# Shaping a nanobody against a transposase helix-turn-helix domain

A surface of helices and loops poses two chemical problems at once: its hydrophobic side chains need covering, and any polar groups buried along the way need hydrogen-bond partners. Here that surface belongs to a transposase IS30-like HTH domain-containing protein from Agathobacter. All structures and binding effects below are computed, not measured.

Target sequence: MYISRKYKTVTYENRCQIQEMLKNNKSITIMEVAEKMKFEYSTIYREIRRGTNEDGVYDAQYAQKQYEISMNNRGRKERVLDKNTAMYKFLRQKLIDECVSPQTALDELKKSGIKTDEQYPSKALLYRMMRRGDFE

Starting nanobody: EVQLVESGGGLVQPGGSLRLSCAASDYTFDEYNMGWYRQAPGKGREFVAAIYINGNTKYADSVKGRFTISRDNSKNTVYLQMNSLRAEDTAVYYCAARYYMSPEPLYWGQGTQVTVSS

A model of the two together, with the target as the first chain:
């Protein structure tokens, strides 16, 4: 009977082992890697996506860099958009008044030519803002 | 075993557009790197475009800016939007799938003909 789960972090040493497995067996599946490494399938799936470089190849050093970037972003405070900007007002109109999806709103924002001093929000942030009522 | 079925080929005038589709039969479609290759008469098969497991893309220099690859994992489908078509784009276009780290595709579609002719 399993009562608790332990989550393991993929280390750089693990990434090197994954890279070697993939090089040695071009037909190995994500499930097989997960079984051999004793990780959950979803952990290896996310790791392969993280470590896929511009040539479509898993690279342990590239994966490690992407992981480190991700860890820095996770530690940042939850972003809040400035309600007094054209970007916020555009997004509110699309999401609330026109009821388009966050992805559609972002695509239209890109085409709008609206200048902004802020980085465009992610789709995930927009969903969280909608749940929080930030566009009321 | 993965089955890949291309569609959307046809005859088009120079400067025209076509959109190719490739439907996959595999419920693990989202684990594959997907690509398009083409073969003109008397020539070898050449790379056109790829879209990876993480959504990153790569294009042959000859098609950059004119072709766009995309995928919809909910429909197990990869697309190739081809704009500003030229006579030299005439070929049989093949959809291909490969596992991660594999240097070559493991599965190929049967191909769809694209003909660019005035």
């Amino acid at each position: 009977m399993y009562i608790s789960r332990k989550y393991k972090t993929v280390t750089y040493e693990n990434r090197c082992q994954i890279q070697e497995m993939l090089k040695n067996n071009k037909s190995i599946t994500i499930m097989e890697v997960a079984e051999k490494m004793k990780f959950e399938y979803s952990t290896i799936y996310r790791e392969i996506r993280r470590g896929t470089n511009e040539d479509g190849v898993y690279d342990a050093q590239y994966a490690q860099k992407q992981y480190e970037i991700s860890m820095n972003n996770r530690g940042r405070k939850e972003r809040v958009l400035d309600k007094n900007t054209a970007m916020y007002k555009f997004l509110r109109q699309k999401l609330i008044d026109e009821c388009v999806s966050p992805q559609t709103a972002l695509d239209e924002l890109k085409k709008s030519g609206i200048k902004t001093d802020e980085q465009y929000p992610s789709k995930a942030l927009l969903y969280r803002m909608m749940r929080r009522g930030d566009f009321e | 075993e993965v089955q890949l079925v291309e569609s959307g080929g046809g005859l088009v005038q120079p400067g025209g557009s076509l959109r190719l589709s490739c439907a996959a039969s595999d419920y693990t479609f989202d684990e594959y790197n997907m690509g398009w290759y083409r073969q003109a008469p008397g020539k070898g098969r050449e790379f056109v475009a790829a879209i990876y497991i993480n959504g990153n893309t790569k294009y042959a220099d000859s098609v950059k800016g004119r072709f766009t690859i995309s995928r919809d994992n909910s429909k197990n489908t990869v697309y190739l939007q081809m704009n500003s078509l030229r006579a030299e784009d005439t070929a049989v276009y093949y959809c291909a799938a490969r596992y991660y780290m594999s240097p070559e595709p493991l599965y190929w579609g049967q191909g769809t003909q694209v003909t660019v002719s005035s």

Numbering is sequential along each chain, not by an antibody scheme. Every edit is to the nanobody, and each mutant is made from and compared with the baseline, the best design so far.

## 1. Tyr52Arg

Tyr52 in CDR2 lies against target Thr52, Glu54, Asp55 and Gly56, hydrogen-bonding to the Glu54 backbone. With arginine, the mutant ranks far lower and has no reliable pose. Despite the nearby acids, a positive charge apparently cannot replace the ring's fit.

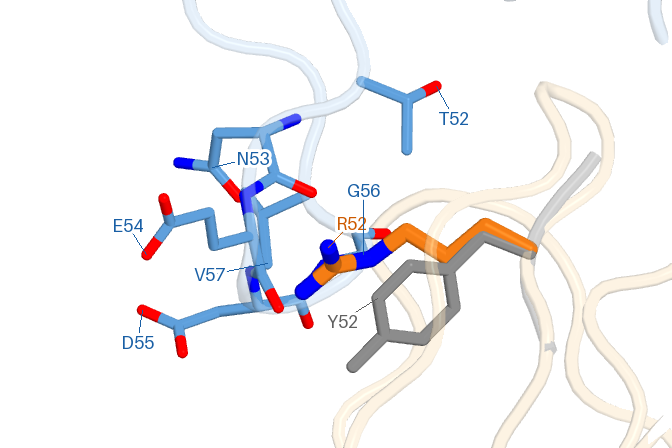
Tyr52Arg overlaid on the baseline pose near target Thr52 to Val57, with the old side chain gray, the new one orange and target residues blue. Dashes in these pictures mark polar contacts in a single prediction; the text counts only contacts that most of the models share.

## 2. Glu31Leu/Ser102Ile

Glu31 in CDR1 rests on target Ile30 and Tyr41 and hydrogen-bonds to the latter, while Ser102 in CDR3 grazes target Lys26. The pair ranks far lower, with no dependable placement. Leucine cannot make the Tyr41 bond, though either edit could be responsible.

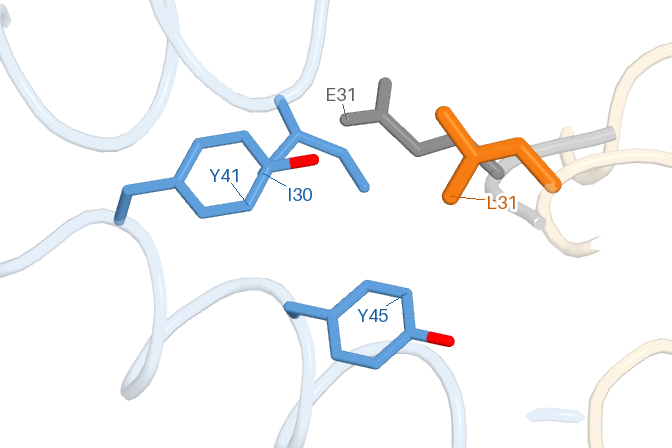
Glu31Leu beside target Ile30, Tyr41 and Tyr45.

## 3. Glu31Gln/Ile53Phe/Asn56Asp/Leu106Pro

Glu31 bonds to target Tyr41, and Ile53 in CDR2 nestles among target Tyr45, Ile48, Arg49 and Thr52. The nanobody's Asn56 has no lasting contact, and its Leu106 brushes target Lys26 and Ser27. This mutant ranks far lower, and its pose is uncertain. Phenylalanine may crowd the helix, but four edits obscure the cause.

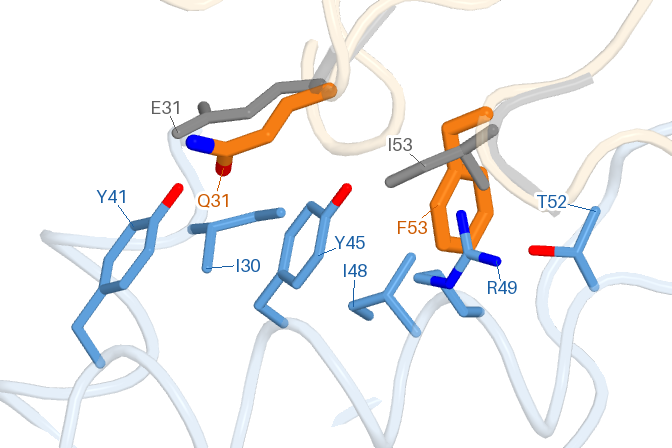
Ile53Phe and Glu31Gln overlaid on the baseline pose near target Ile30, Tyr41, Tyr45 and Ile48.

## 4. Tyr52Glu

The tyrosine covering the target loop from Thr52 to Gly56 becomes an acid. The result ranks far lower, without a credible pose. Lost ring packing is the likely cost, perhaps compounded by repulsion from target Glu54 and Asp55.

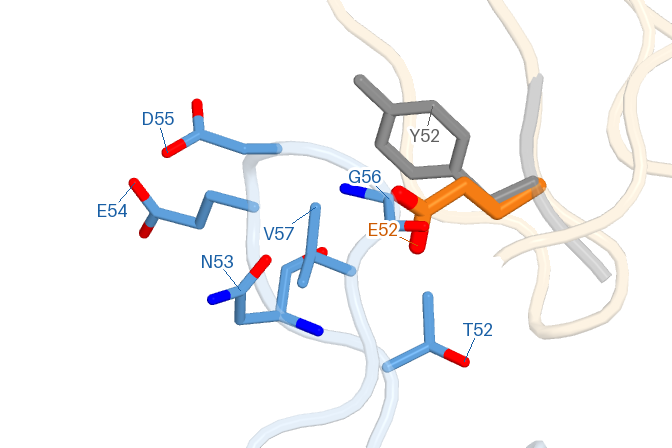
Tyr52Glu overlaid on the baseline pose near target Thr52 to Val57.

## 5. Asp30Gly/Tyr52Leu/Tyr99Phe/Tyr100Glu

Asp30 in CDR1 skims target Tyr45, and Tyr52 covers the target's acidic loop. In CDR3, Tyr99 leans on target Ser27, and Tyr100 on target Leu22, Ile48 and Tyr58. The combination ranks far lower and cannot be placed confidently. Two well-packed rings disappear together, so neither can be singled out.

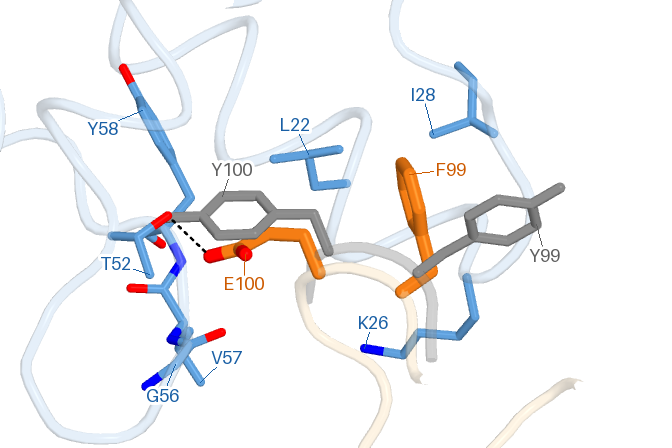
Tyr100Glu and Tyr99Phe near target Leu22, Lys26, Ile28 and Tyr58.

## 6. Asp30Asn/Tyr100Arg

Asp30 has only slight contact with target Tyr45, whereas Tyr100 covers the hydrophobic patch of target Leu22, Ile48 and Tyr58. The mutant ranks far lower, leaving no trustworthy pose. A long, charged side chain may suit that patch poorly.

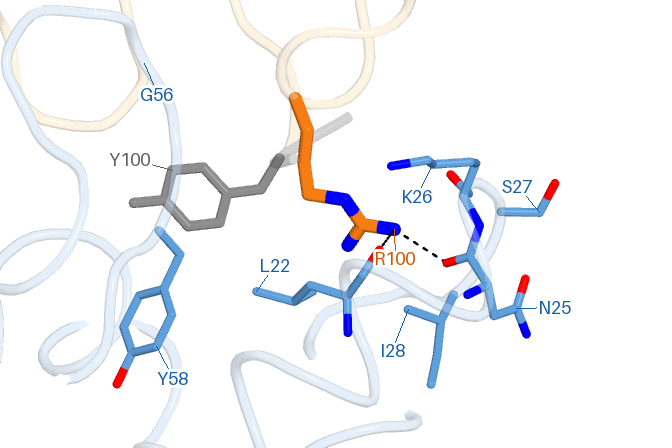
Tyr100Arg near target Leu22, Lys26 and Tyr58.

## 7. Asn33Thr/Ser102Trp

Asn33 in CDR1 hydrogen-bonds to the backbone of target Gly56, and Ser102 just reaches target Lys26. These edits rank far lower, with the pose unresolved. Threonine may be too short for the bond, or tryptophan too bulky for the space.

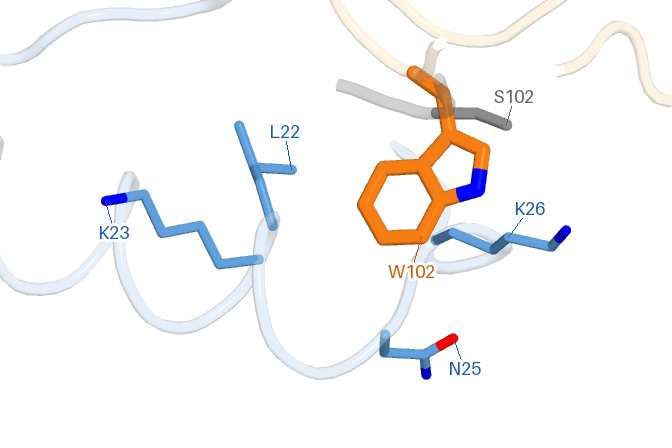
Ser102Trp overlaid on the baseline pose near target Leu22, Lys23, Asn25 and Lys26.

## 8. Asp30Asn/Tyr100Ser

Asp30 again starts at the edge of target Tyr45, and Tyr100 on the hydrophobic patch. This mutant ranks higher and becomes the baseline.

Asn30 hydrogen-bonds to target Tyr41 and packs against Tyr45. Ser100 bonds to target Thr52, and the nanobody's Pro103 now meets target Lys26. Mutant 6 differs only at position 100, so serine is clearly preferred to arginine there, probably because it is small and uncharged. How the two edits share the gain over the start is unknown.

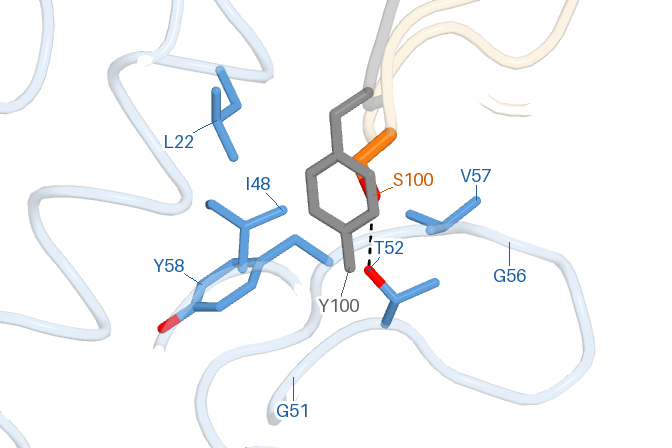
Tyr100Ser near target Leu22, Ile48, Thr52 and Tyr58.

## 9. Met101Tyr

Met101 in CDR3 contacts target Leu22, Lys23, Val57 and Tyr58. Tyrosine here ranks far lower and yields no convincing pose. Within this CDR3 sequence, a rigid ring may not fit where flexible methionine does.

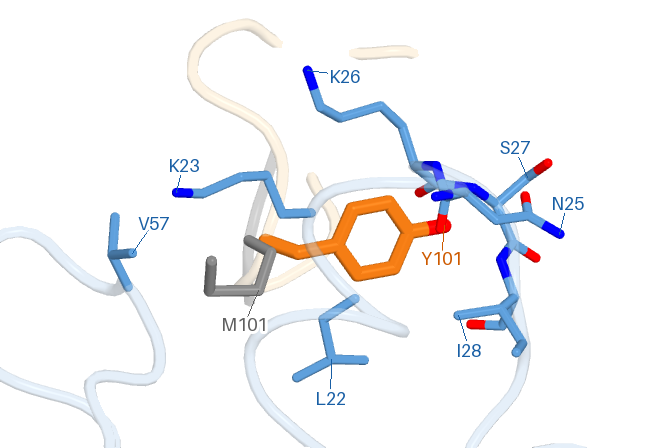
Met101Tyr overlaid on the baseline pose near target Leu22, Lys23, Lys26 and Val57.

## 10. Arg98Asp

Arg98 in CDR3 hydrogen-bonds to the backbone of target Asp55 and Gly56. Reversing its charge gives a mutant that ranks far lower, with no settled pose. Aspartate cannot donate those bonds, and presumably nothing in this loop compensates.

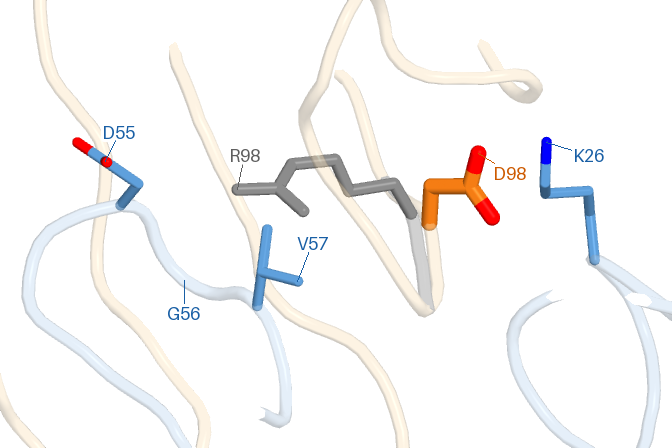
Arg98Asp overlaid on the baseline pose near target Lys26, Asp55, Gly56 and Val57.

## 11. Glu31Arg/Tyr52Asp/Lys58Tyr/Ser102Asp

Glu31 bonds to target Tyr41 and the Ile30 backbone, and Tyr52 covers the acidic loop. Lys58 in CDR2 forms a salt bridge with target Asp55, while Ser102 grazes target Lys26. The mutant ranks far lower and lacks a reliable pose. Disturbing three established contacts at once is probably too costly.

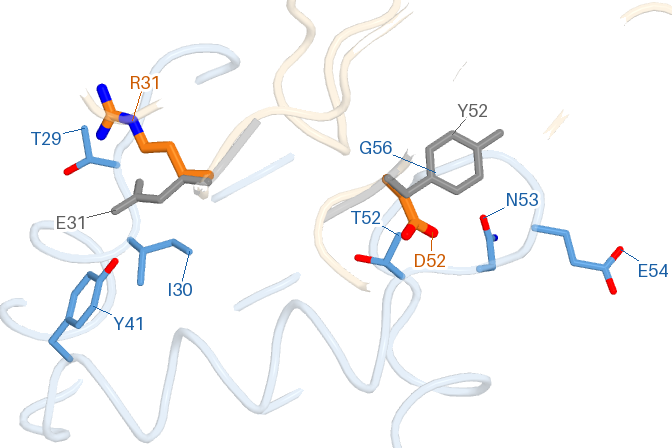
Tyr52Asp and Glu31Arg overlaid on the baseline pose near target Ile30, Tyr41, Thr52 and Glu54.

## 12. Arg98Asp/Met101Tyr/Pro103Gly/Leu106Gln

All four edits lie in CDR3. Arg98 bonds to the backbone of target Asp55 and Gly56, and Met101 contacts target Leu22, Lys23, Val57 and Tyr58. Pro103 and Leu106 rest on target Lys26 and Ser27, respectively. Together the edits rank far higher, and all enter the baseline.

Tyr101 covers target Leu22, Ile48 and Tyr58, the patch once held by Tyr100, and forms a backbone-to-backbone hydrogen bond with Tyr58. Asp98 and Gly103 touch the target only lightly, and Gln106 has no steady contact. Ser100 gains packing on target Lys26 and Glu31 on target Tyr45, while the nanobody's Asn54 loses its packing on target Thr52.

Arg98Asp and Met101Tyr each rank far lower alone, so their effects depend on context. Exchanging proline for glycine may let the loop rearrange and seat the ring, but no mutant isolates that edit.

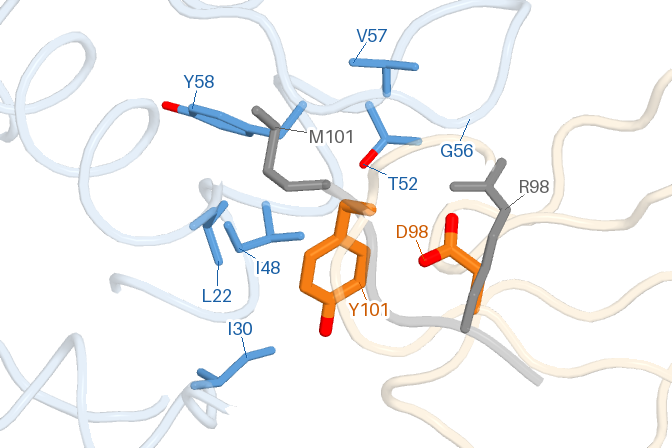
Met101Tyr and Arg98Asp near target Leu22, Ile48, Gly56 and Tyr58.

## 13. Tyr52Pro/Tyr99Arg

Tyr52 still covers the acidic loop, while Tyr99 now only brushes target Ser27 and Ile28. The mutant ranks about level, so the baseline stays.

Pro52 loses the backbone bond and merely skims target Thr52, Asn53 and Glu54. Arg99 lightly touches target Ile28 and Thr29, and Gln106 gains a bond to the target Lys26 backbone. A loss and a gain may be cancelling.

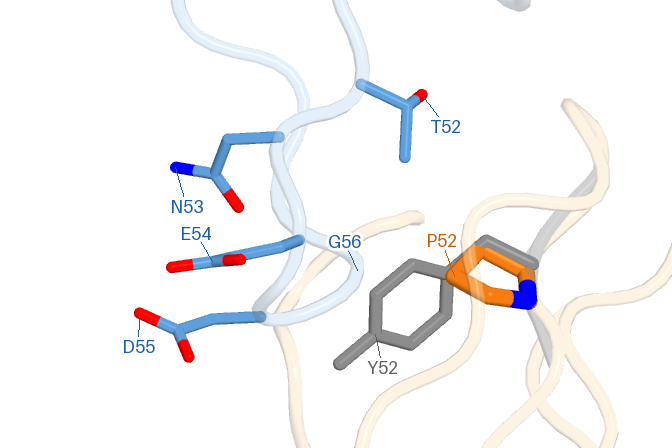
Tyr52Pro beside target Thr52 to Gly56.

## 14. Tyr101Val

Tyr101 packs against target Leu22, Ile48 and Tyr58. Valine ranks lower. It keeps the backbone bond and contacts target Ile48, Thr52 and Tyr58, while Gln106 gains packing on target Lys26. However, it no longer reaches Leu22, which suggests that it is too small to span the patch.

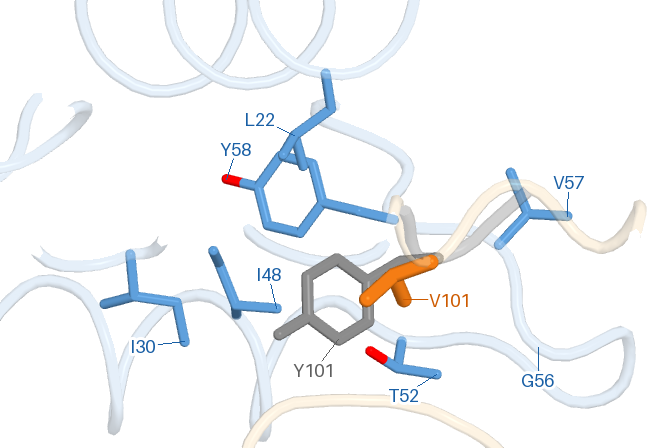
Tyr101Val near target Leu22, Ile48, Thr52 and Tyr58.

## 15. Asn30Ser/Asn54Asp/Ser100Val/Ser102Asp

Asn30 hydrogen-bonds to target Tyr45, and Asn54 in CDR2 to the backbone of target Arg49 and Thr52. Ser100 packs against target Lys26, while Ser102 grazes target Lys26, Gly56 and Val57. This set ranks far lower, with no dependable pose. One possible cause is that aspartate at 54 cannot donate hydrogen bonds to backbone carbonyls.

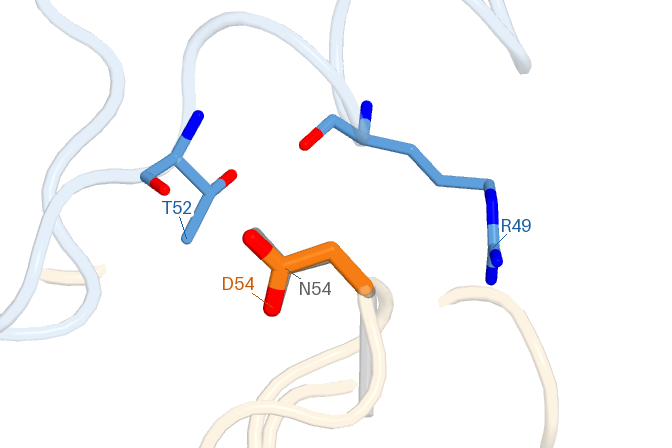
Asn54Asp overlaid on the baseline pose near target Arg49 and Thr52.

## 16. Tyr99Arg

Tyr99 makes only glancing contact with target Ser27 and Ile28. With arginine, the mutant ranks higher and is the new baseline.

Arg99 itself just reaches target Ile28 and Thr29, too little to explain the gain. The benefit may be indirect, since Gln106 again bonds to the target Lys26 backbone. Mutant 13 differs only by Pro52, which evidently cancels this gain.

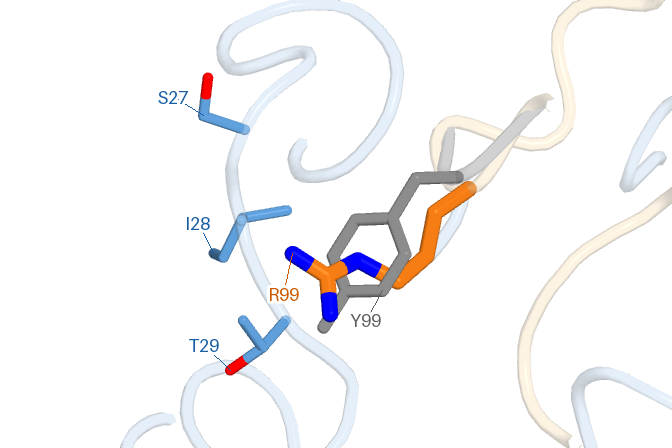
Tyr99Arg beside target Ser27, Ile28 and Thr29.

## 17. Asn54Gly/Lys58Pro/Ser100Gly/Gly103Pro

Asn54 bonds to the backbone of target Arg49 and Thr52, and Lys58 pairs with target Asp55. Ser100 rests on target Lys26, and Gly103 skims target Asp55 to Val57. The mutant ranks far lower and has no credible pose. Lost CDR2 bonds, an altered CDR3 shape or both could be responsible.

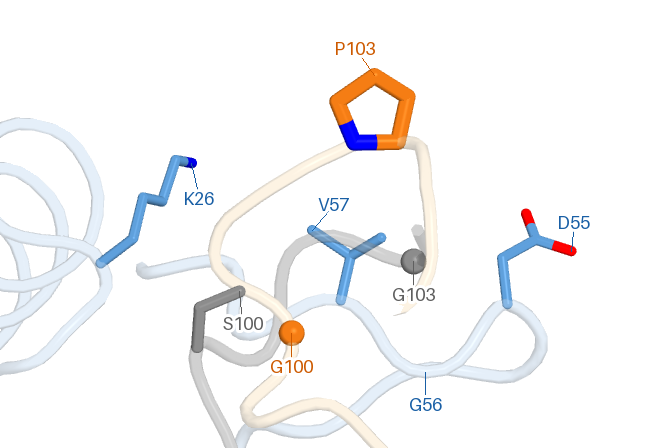
Ser100Gly and Gly103Pro overlaid on the baseline pose near target Lys26, Asp55, Gly56 and Val57.

## What this target wants from a binder

Mutant 16 is the best overall, ranking far higher than the start with a confidently predicted interface. It carries Asp30Asn/Arg98Asp/Tyr99Arg/Tyr100Ser/Met101Tyr/Pro103Gly/Leu106Gln.

Final nanobody: EVQLVESGGGLVQPGGSLRLSCAASDYTFNEYNMGWYRQAPGKGREFVAAIYINGNTKYADSVKGRFTISRDNSKNTVYLQMNSLRAEDTAVYYCAADRSYSGEPQYWGQGTQVTVSS

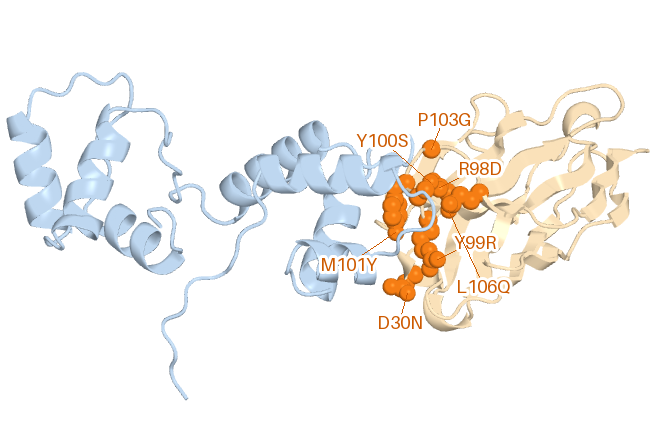
The final complex, with the target pale blue, the nanobody pale orange and side chains that differ from the start as orange spheres.

In CDR3, the predictions favor a large aromatic at 101 spanning target Leu22, Ile48 and Tyr58, provided the loop also carries its accompanying edits. They favor small, polar serine at 100 and arginine at 99, with Gln106 bonding to the target Lys26 backbone.

In CDR2, they favor tyrosine at 52 against the acidic loop. The modelled interface also uses aliphatic Ile53 against the target helix, Asn54 for backbone hydrogen bonds and positive Lys58 opposite target Asp55. In CDR1, polar Asn30, Glu31 and Asn33 bond to target Tyr45, Tyr41 and Gly56, respectively. These six positions are never edited alone, so their individual requirements are less certain.

The predictions argue against charge or proline at 52, arginine at 100, shrinking the ring at 101, and introducing Asp98 or Tyr101 singly into a loop that does not support them.